Binding a DUF1783-domain-containing protein with a helical minibinder

The binder covers a largely hydrophobic surface of strands and loops, edged by tryptophans and arginines, on a DUF1783-domain-containing protein from Agaricomycotina. All structures and outcomes here are computed from models of the interface, not measured.

Target sequence: MNAERLSSSVVQQLSSRLKLDPRLVPVLGERVRLEPRWWALGEPYISGAVNLLQGNVDVSFRIQGSRGKGTLYFTSIRQEKGAPFTILRFKVICDDGTVVSLLPNES

Starting binder, 65 residues: SPAIERGIRILRRMIRMFQSAHDQLAREAAREGSVSPDNAALMRALRLFIDLFREPLAELEREAS

The two are predicted to dock like this:
């Protein structure tokens, strides 16, 4: 099967150019994506629980660009069902130690 | 390959969870007629996570076929 790669490539380019790219490009480079080898190694890089019945989202996972790698952390909570969420943590800690905040208030 | 199939299962599960969370927030916003800035930011983050997970899932599905 020779699937058309254009649409997949276009989606990948658009994803790497979305709002994450301007903040991450100086450190991770272009084409930021999930680290390719985490699923092949059998170990989860994804931790935390996604539970909207109680309102908590706490995840982290590895990402990689053309220049480097890092770990994305995202944590949000709400006091009760129906209340707005508060984003407590949204950042990338790069392997070189650089921290890039993705919090909406810190743009 | 068992490792590839495990990766596919994990990636599909994570995408389903992110999508379900996003859709629940969208339904809440529709009922309320508005979306708070924090909920909008969470929905944007969930869409970004879905996009990040879809591409390697497609790669693994091709390798498994």
């Amino acid at each position: 099967m020779n699937a058309e790669r254009l649409s997949s490539s276009v989606v990948q380019q658009l994803s790497s150019r979305l709002k994450l790219d301007p903040r991450l490009v100086p450190v991770l480079g272009e084409r930021v994506r999930l680290e390719p080898r985490w699923w092949a190694l059998g170990e989860p890089y994804i931790s935390g629980a996604v539970n909207l019945l109680q309102g908590n989202v706490d995840v982290s996972f590895r990402i990689q660009g053309s220049r480097g790698k890092g770990t994305l952390y995202f944590t949000s909570i709400r006091q009760e069902k129906g209340a707005p969420f508060t984003i407590l943590r949204f950042k990338v800690i790069c392997d070189d130690g650089t921290v890039v905040s993705l919090l909406p208030n810190e743009s | 390959s068992p490792a590839i199939e495990r990766g596919i299962r994990i990636l599909r599960r994570m995408i389903r969870m992110f999508q379900s969370a996003h859709d629940q927030l969208a339904r809440e916003a529709a009922r309320e007629g508005s979306v708070s800035p924090d909920n909008a930011a969470l929905m944007r983050a969930l869409r970004l996570f879905i996009d990040l997970f879809r591409e390697p899932l497609a790669e693994l599905e091709r390798e498994a076929s």

Each step edits the binder and is compared with the best design so far, initially the starting design.

1. Is F53→M/E55→S tolerated on helix 2, where F53 rests against target L34, I46 and F61, and E55 grazes target R33? No, predicted affinity falls sharply. The variant has no reliable placement on the target, and this step cannot separate the two edits.

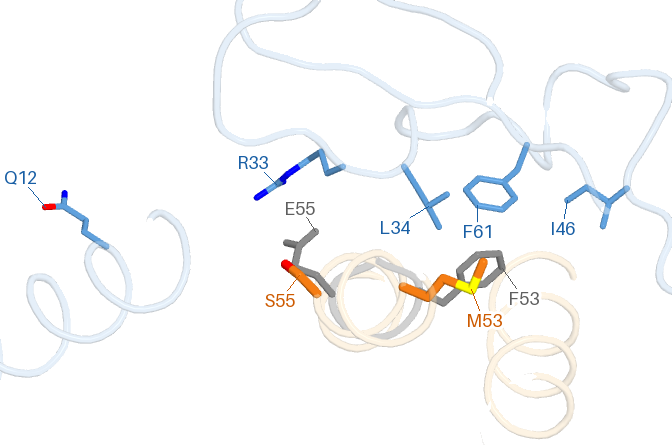
F53→M/E55→S near target Q12, R33, L34, I46 and F61, with old side chains gray, new ones orange and target residues blue. Each close-up shows one of several predicted models, with close polar atoms joined by dashes; some don't hold up in repeat predictions, and the text doesn't count them.

2. Does R13→A, at a helix 1 position with no lasting target contact, sacrifice binding strength? Yes, computed strength drops. Alanine makes no lasting contact either, so the contacts do not explain the loss.

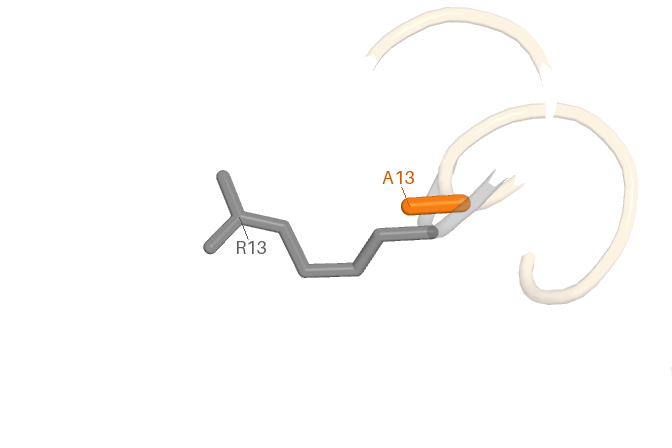
R13→A, with no target residue close enough to draw.

3. Does E55→A, replacing the glutamate that grazes target R33, disrupt association? Yes, modelled association is severely disrupted, and no dependable binding mode emerges. Despite its light contact, the glutamate may matter for its negative charge near that arginine.

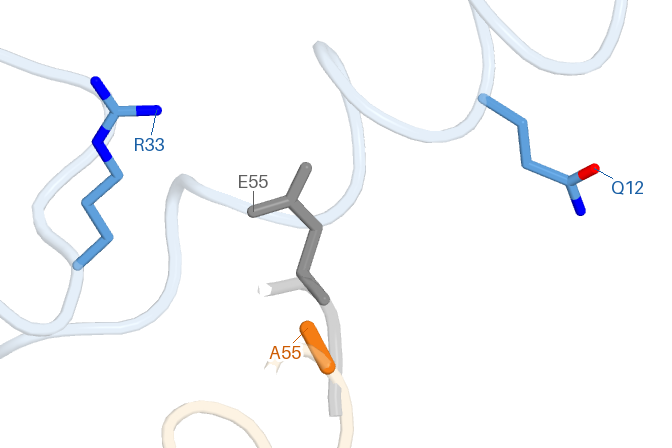
E55→A near target Q12 and R33.

4. Is F18→M/L52→M tolerated, given that F18 on helix 1 meets target V59, and L52 on helix 2 meets target R33 and F61? No, much of the predicted affinity is lost. The binder cannot be placed with confidence. Flexible methionines may fit these hydrophobic sites poorly, though either edit could be responsible.

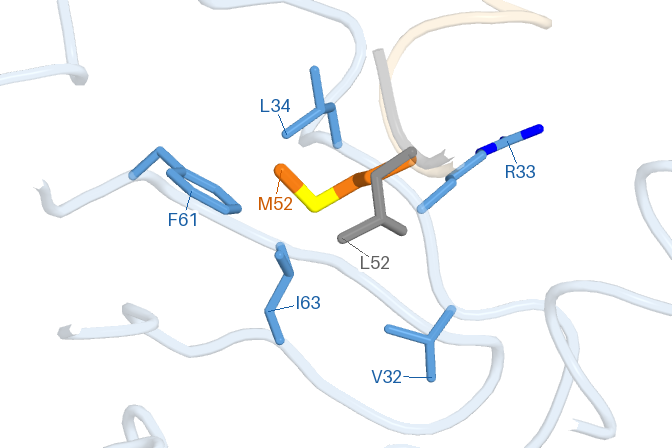
L52→M, laid onto the earlier design's pose, near target V32, R33, L34, F61 and I63.

5. Does F53→M/E55→N sacrifice strength by replacing the ring against target L34, I46 and F61 and the charge near target R33? Yes, computed strength falls steeply, and the binder's position is again uncertain. Step 3 suggests that losing E55 could suffice, leaving the cost of M53 unknown.

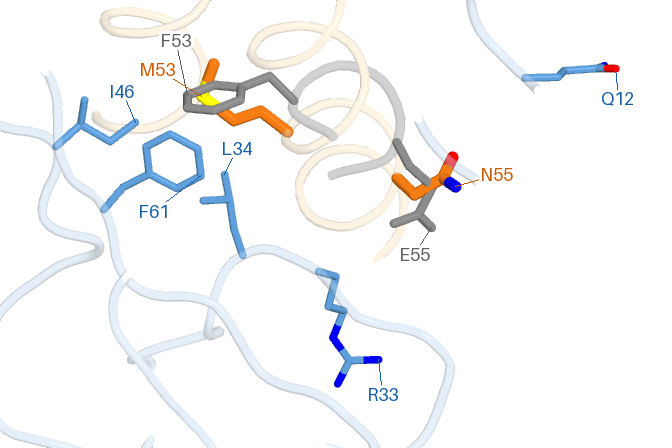
F53→M/E55→N near target Q12, R33, L34, I46 and F61.

6. Does P56→S, where helix 2 lies against target L34, disrupt association? No, predicted association is greatly promoted, and the edit is carried forward. Serine still touches L34 and adds a hydrogen bond to target W38. Binder E59 gains a salt bridge with target R33, while binder L48 leaves target L18. The new hydrogen bond probably helps, as may removing a proline, which tends to strain helices.

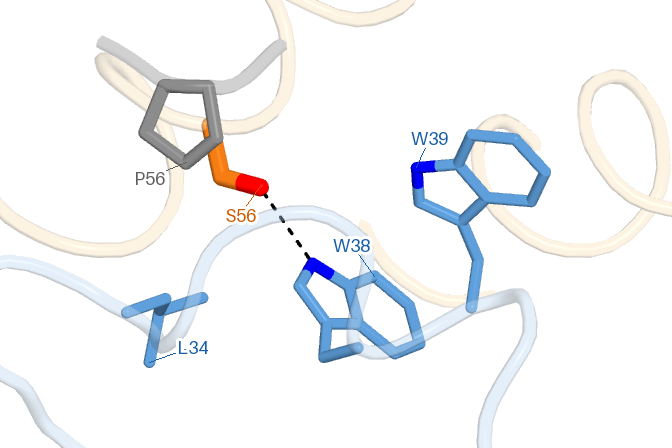
P56→S near target L34, W38 and W39.

7. Is I8→R/M17→Q tolerated on helix 1, where I8 has no stable target contact and M17 touches target V50? Yes, predicted affinity even improves, and both edits are carried forward. R8 stays off the target, while Q17 reaches target V50 and L52. Binder E59 trades its salt bridge for contact with target W39 and a hydrogen bond to the backbone of target R37. Binder I10 gains target I46, while binder A3 and I4 leave W39. The rearranged contacts may explain the gain, but neither edit can be credited alone.

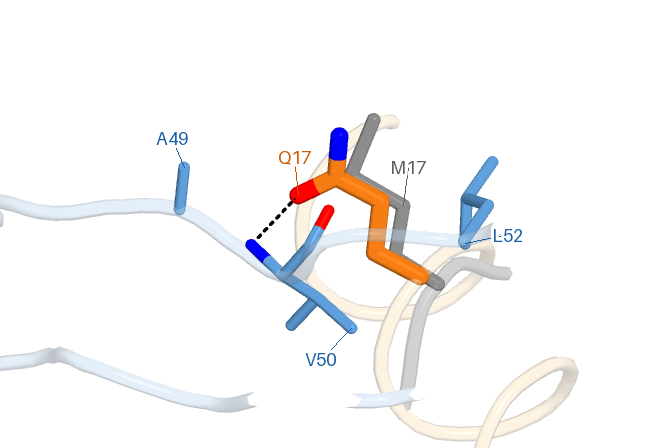
M17→Q near target A49, V50 and L52.

8. Does Q17→I/F49→W sacrifice strength, with Q17 against target V50 and L52, and F49 on helix 2 among target F61, L72, F74 and F90? Yes, modelled strength drops greatly. The binder shifts: I17 meets target V50, V57, V59 and F74, while W49 loses F74 and reaches target I63 and L102. Binder F18 changes partners, and binder L25 leaves target F85. The larger ring may displace the helices, though I17 could contribute.

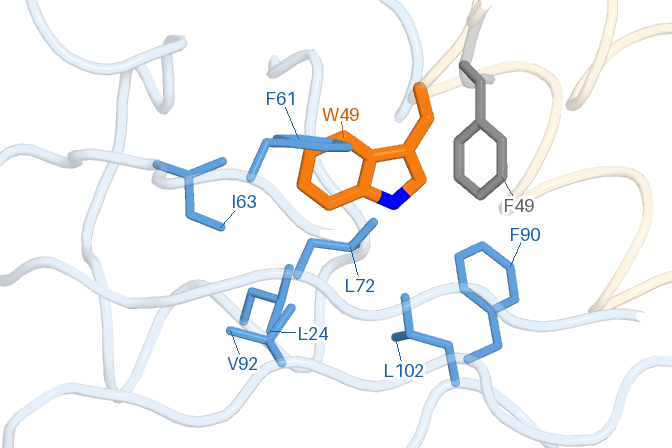
F49→W near target L24, F61, I63, L72, F90, V92 and L102.

9. Does F49→Y alone, in the pocket of target F61, L72, F74 and F90, disrupt association? Yes, predicted association suffers badly. Tyrosine hydrogen-bonds to the L72 backbone and reaches target V59, but loses F74 and F90 as the binder shifts. Together with step 8, this suggests a pocket suited to phenylalanine, with little room for extra bulk or polarity.

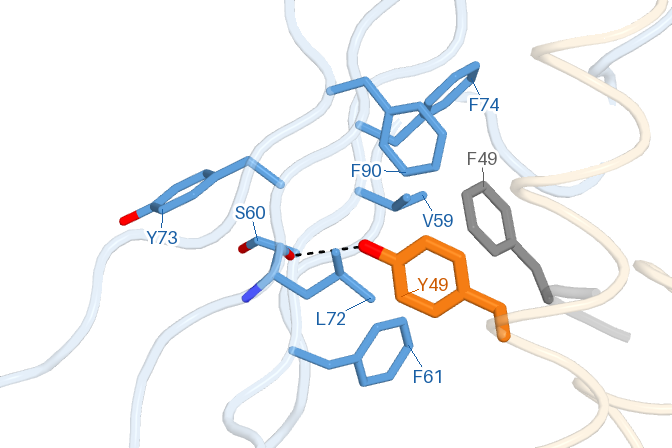
F49→Y near target V59, S60, F61, L72, Y73, F74 and F90.

10. Is R13→A tolerated in the best design so far, where R13 brushes target G48? Yes, computed affinity is about unchanged, though the edit is not kept. Alanine has no persistent target contact. The contrast with step 2 suggests that this arginine's value depends on the rest of the binder.

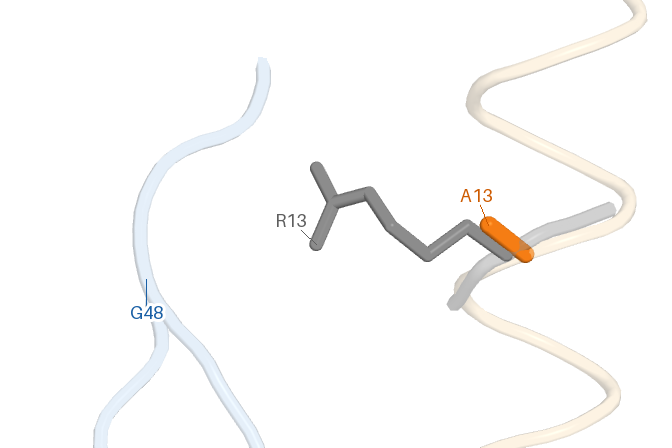
R13→A near target G48.

11. Does L25→W/L60→F sacrifice strength, when L25 on helix 1 touches target F85 and L60 on helix 2 touches target W39? Yes, predicted strength declines. Both contacts persist, with W25 adding target L52, G55 and V57, and F60 adding target W38. Among other changes, binder Q17 leaves target L52, binder L42 leaves target S76, and binder E59 loses its hydrogen bond. The added bulk may unsettle neighboring interactions.

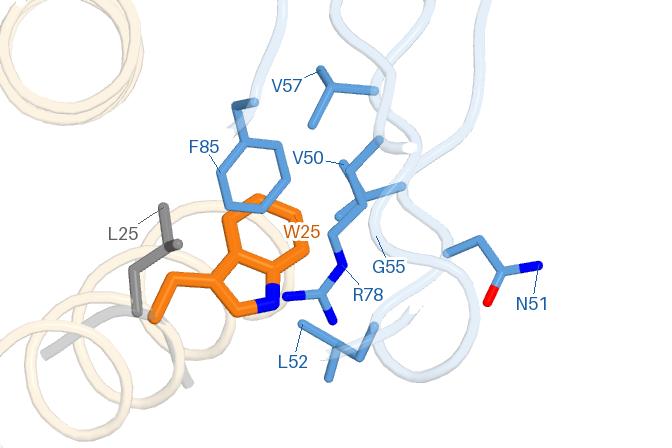
L25→W near target V50, N51, L52, G55, V57, R78 and F85.

12. Does N39→I/E59→I on helix 2 disrupt association, given that N39 and E59 hydrogen-bond to the backbones of target F85 and R37, respectively? Yes, modelled association is much weaker. I39 only skims F85, and I59 keeps target W39 but loses target P36. Isoleucine's side chain cannot form either hydrogen bond, a likely reason for the loss.

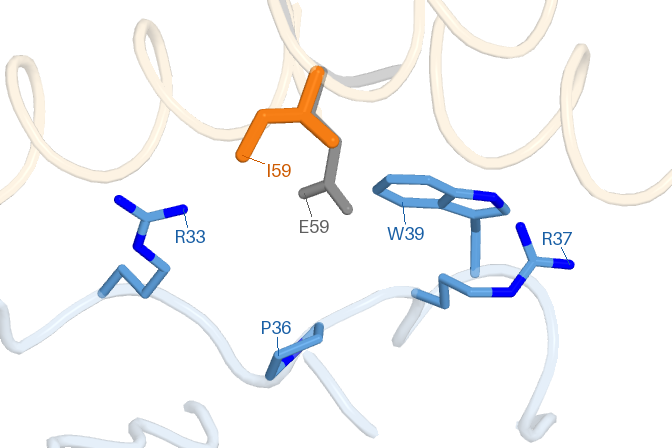
E59→I near target R33, P36, R37 and W39.

13. Is E28→Y/L42→A tolerated, where E28 on helix 1 forms a salt bridge with target R78, and L42 on helix 2 contacts target F74, S76 and F85? Yes, predicted affinity stays about level, but neither edit is kept. Y28 lies against target A83, P84 and F85, A42 touches target I87, and binder Q24 gains hydrogen bonds, including to R78. These gains may offset the lost salt bridge and packing.

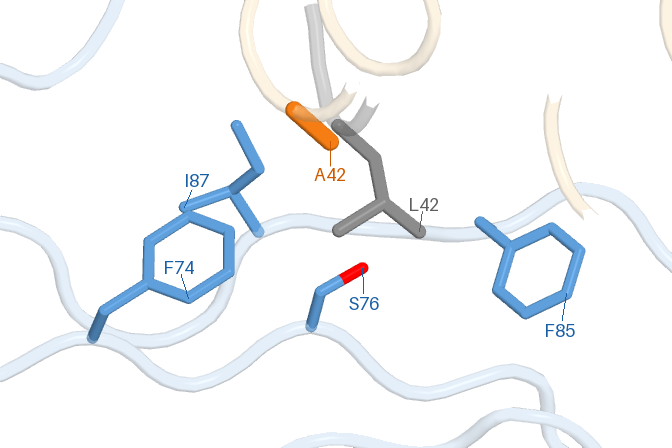
L42→A near target F74, S76, F85 and I87.

14. Does L25→R, replacing the leucine against target F85, sacrifice strength? Yes, computed strength is reduced. Arginine still touches F85 but brings its positive charge close to target R78, so repulsion is a plausible cause.

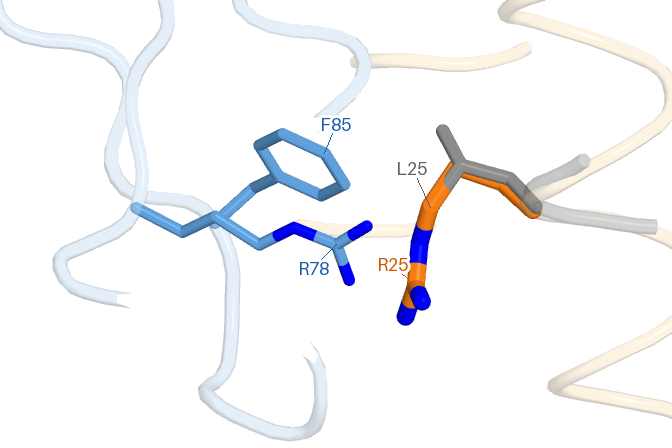
L25→R near target R78 and F85.

15. Does N39→G, removing the side chain that hydrogen-bonds to the backbone of target F85, disrupt association? No, predicted association is essentially unaffected, though N39 is retained. Glycine makes no lasting contact, but binder D38 now touches target I87 and bonds to its backbone, perhaps compensating. This points toward E59 in step 12, although isoleucine at 39 could carry its own cost.

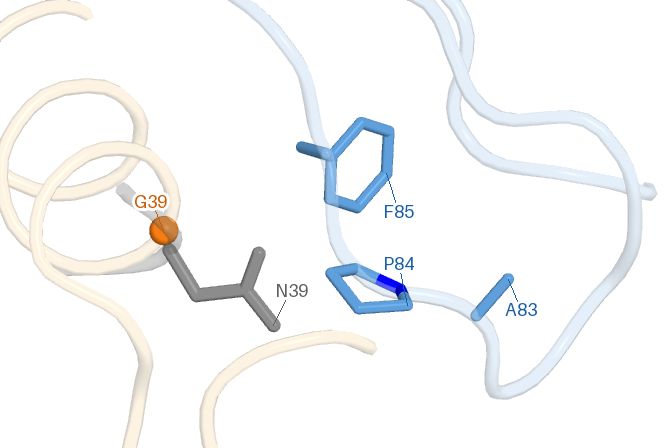
N39→G near target A83, P84 and F85.

16. Is L11→W/S56→L tolerated, when L11 on helix 1 leans on target W38, and S56 hydrogen-bonds to W38 and touches target L34? No, predicted affinity drops heavily, and no trustworthy arrangement is found. Larger side chains may crowd W38, and leucine cannot supply serine's hydrogen bond, but neither edit is tested alone.

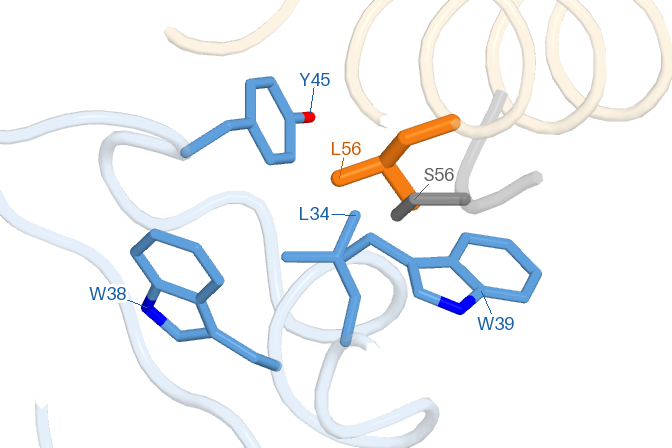
S56→L near target L34, W38, W39 and Y45.

17. Does Q17→F/L60→K sacrifice strength, with Q17 on target V50 and L52, and L60 on target W39? Yes, modelled strength is far lower. F17 touches target A49 instead, while K60 stays on W39. Binder F18 leaves V50, and binder S56 loses its hydrogen bond to target W38. A poorly fitting ring, a charge in place of leucine, or both may be responsible.

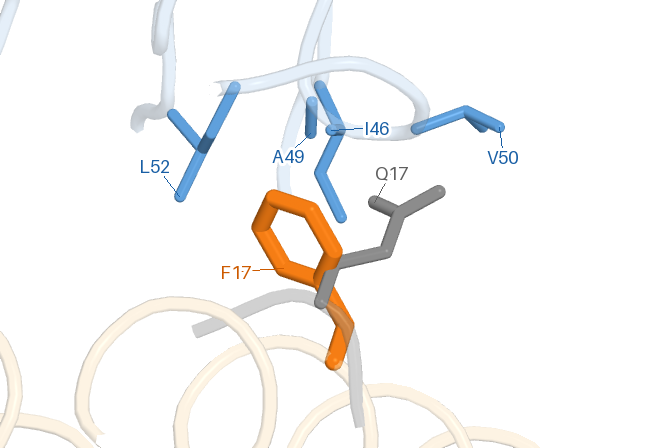
Q17→F near target I46, A49, V50 and L52.

The best design overall comes from step 7. It carries I8→R/M17→Q/P56→S and is predicted to bind far better than the start, with a confidently modelled interface.

Final sequence: SPAIERGRRILRRMIRQFQSAHDQLAREAAREGSVSPDNAALMRALRLFIDLFRESLAELEREAS

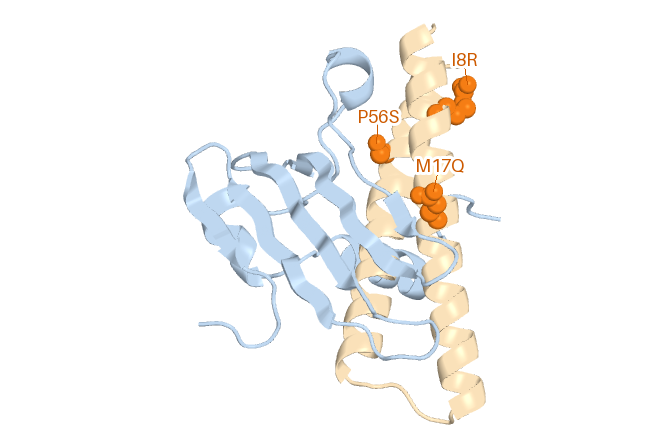
The final complex, with the target pale blue, the binder pale orange and side chains that differ from the start as orange spheres.

The predictions favor a hydrophobic center, with binder F49 among target F61, L72, F74 and F90, flanked by binder F18, L52 and F53. Beside the target's tryptophans, they favor serine at binder position 56, bonding to target W38, and glutamate at 55, near target R33. Paired edits also support binder L11, Q17, E59 and L60, though less directly. Leucine suits binder position 25, against target F85, while positions 28, 42 and 39 appear more forgiving when other contacts compensate. The predictions disfavor proline at binder position 56, a larger or more polar ring at 49, a neutral residue at 55, positive charge beside target R78, and probably added bulk around target W38 and W39.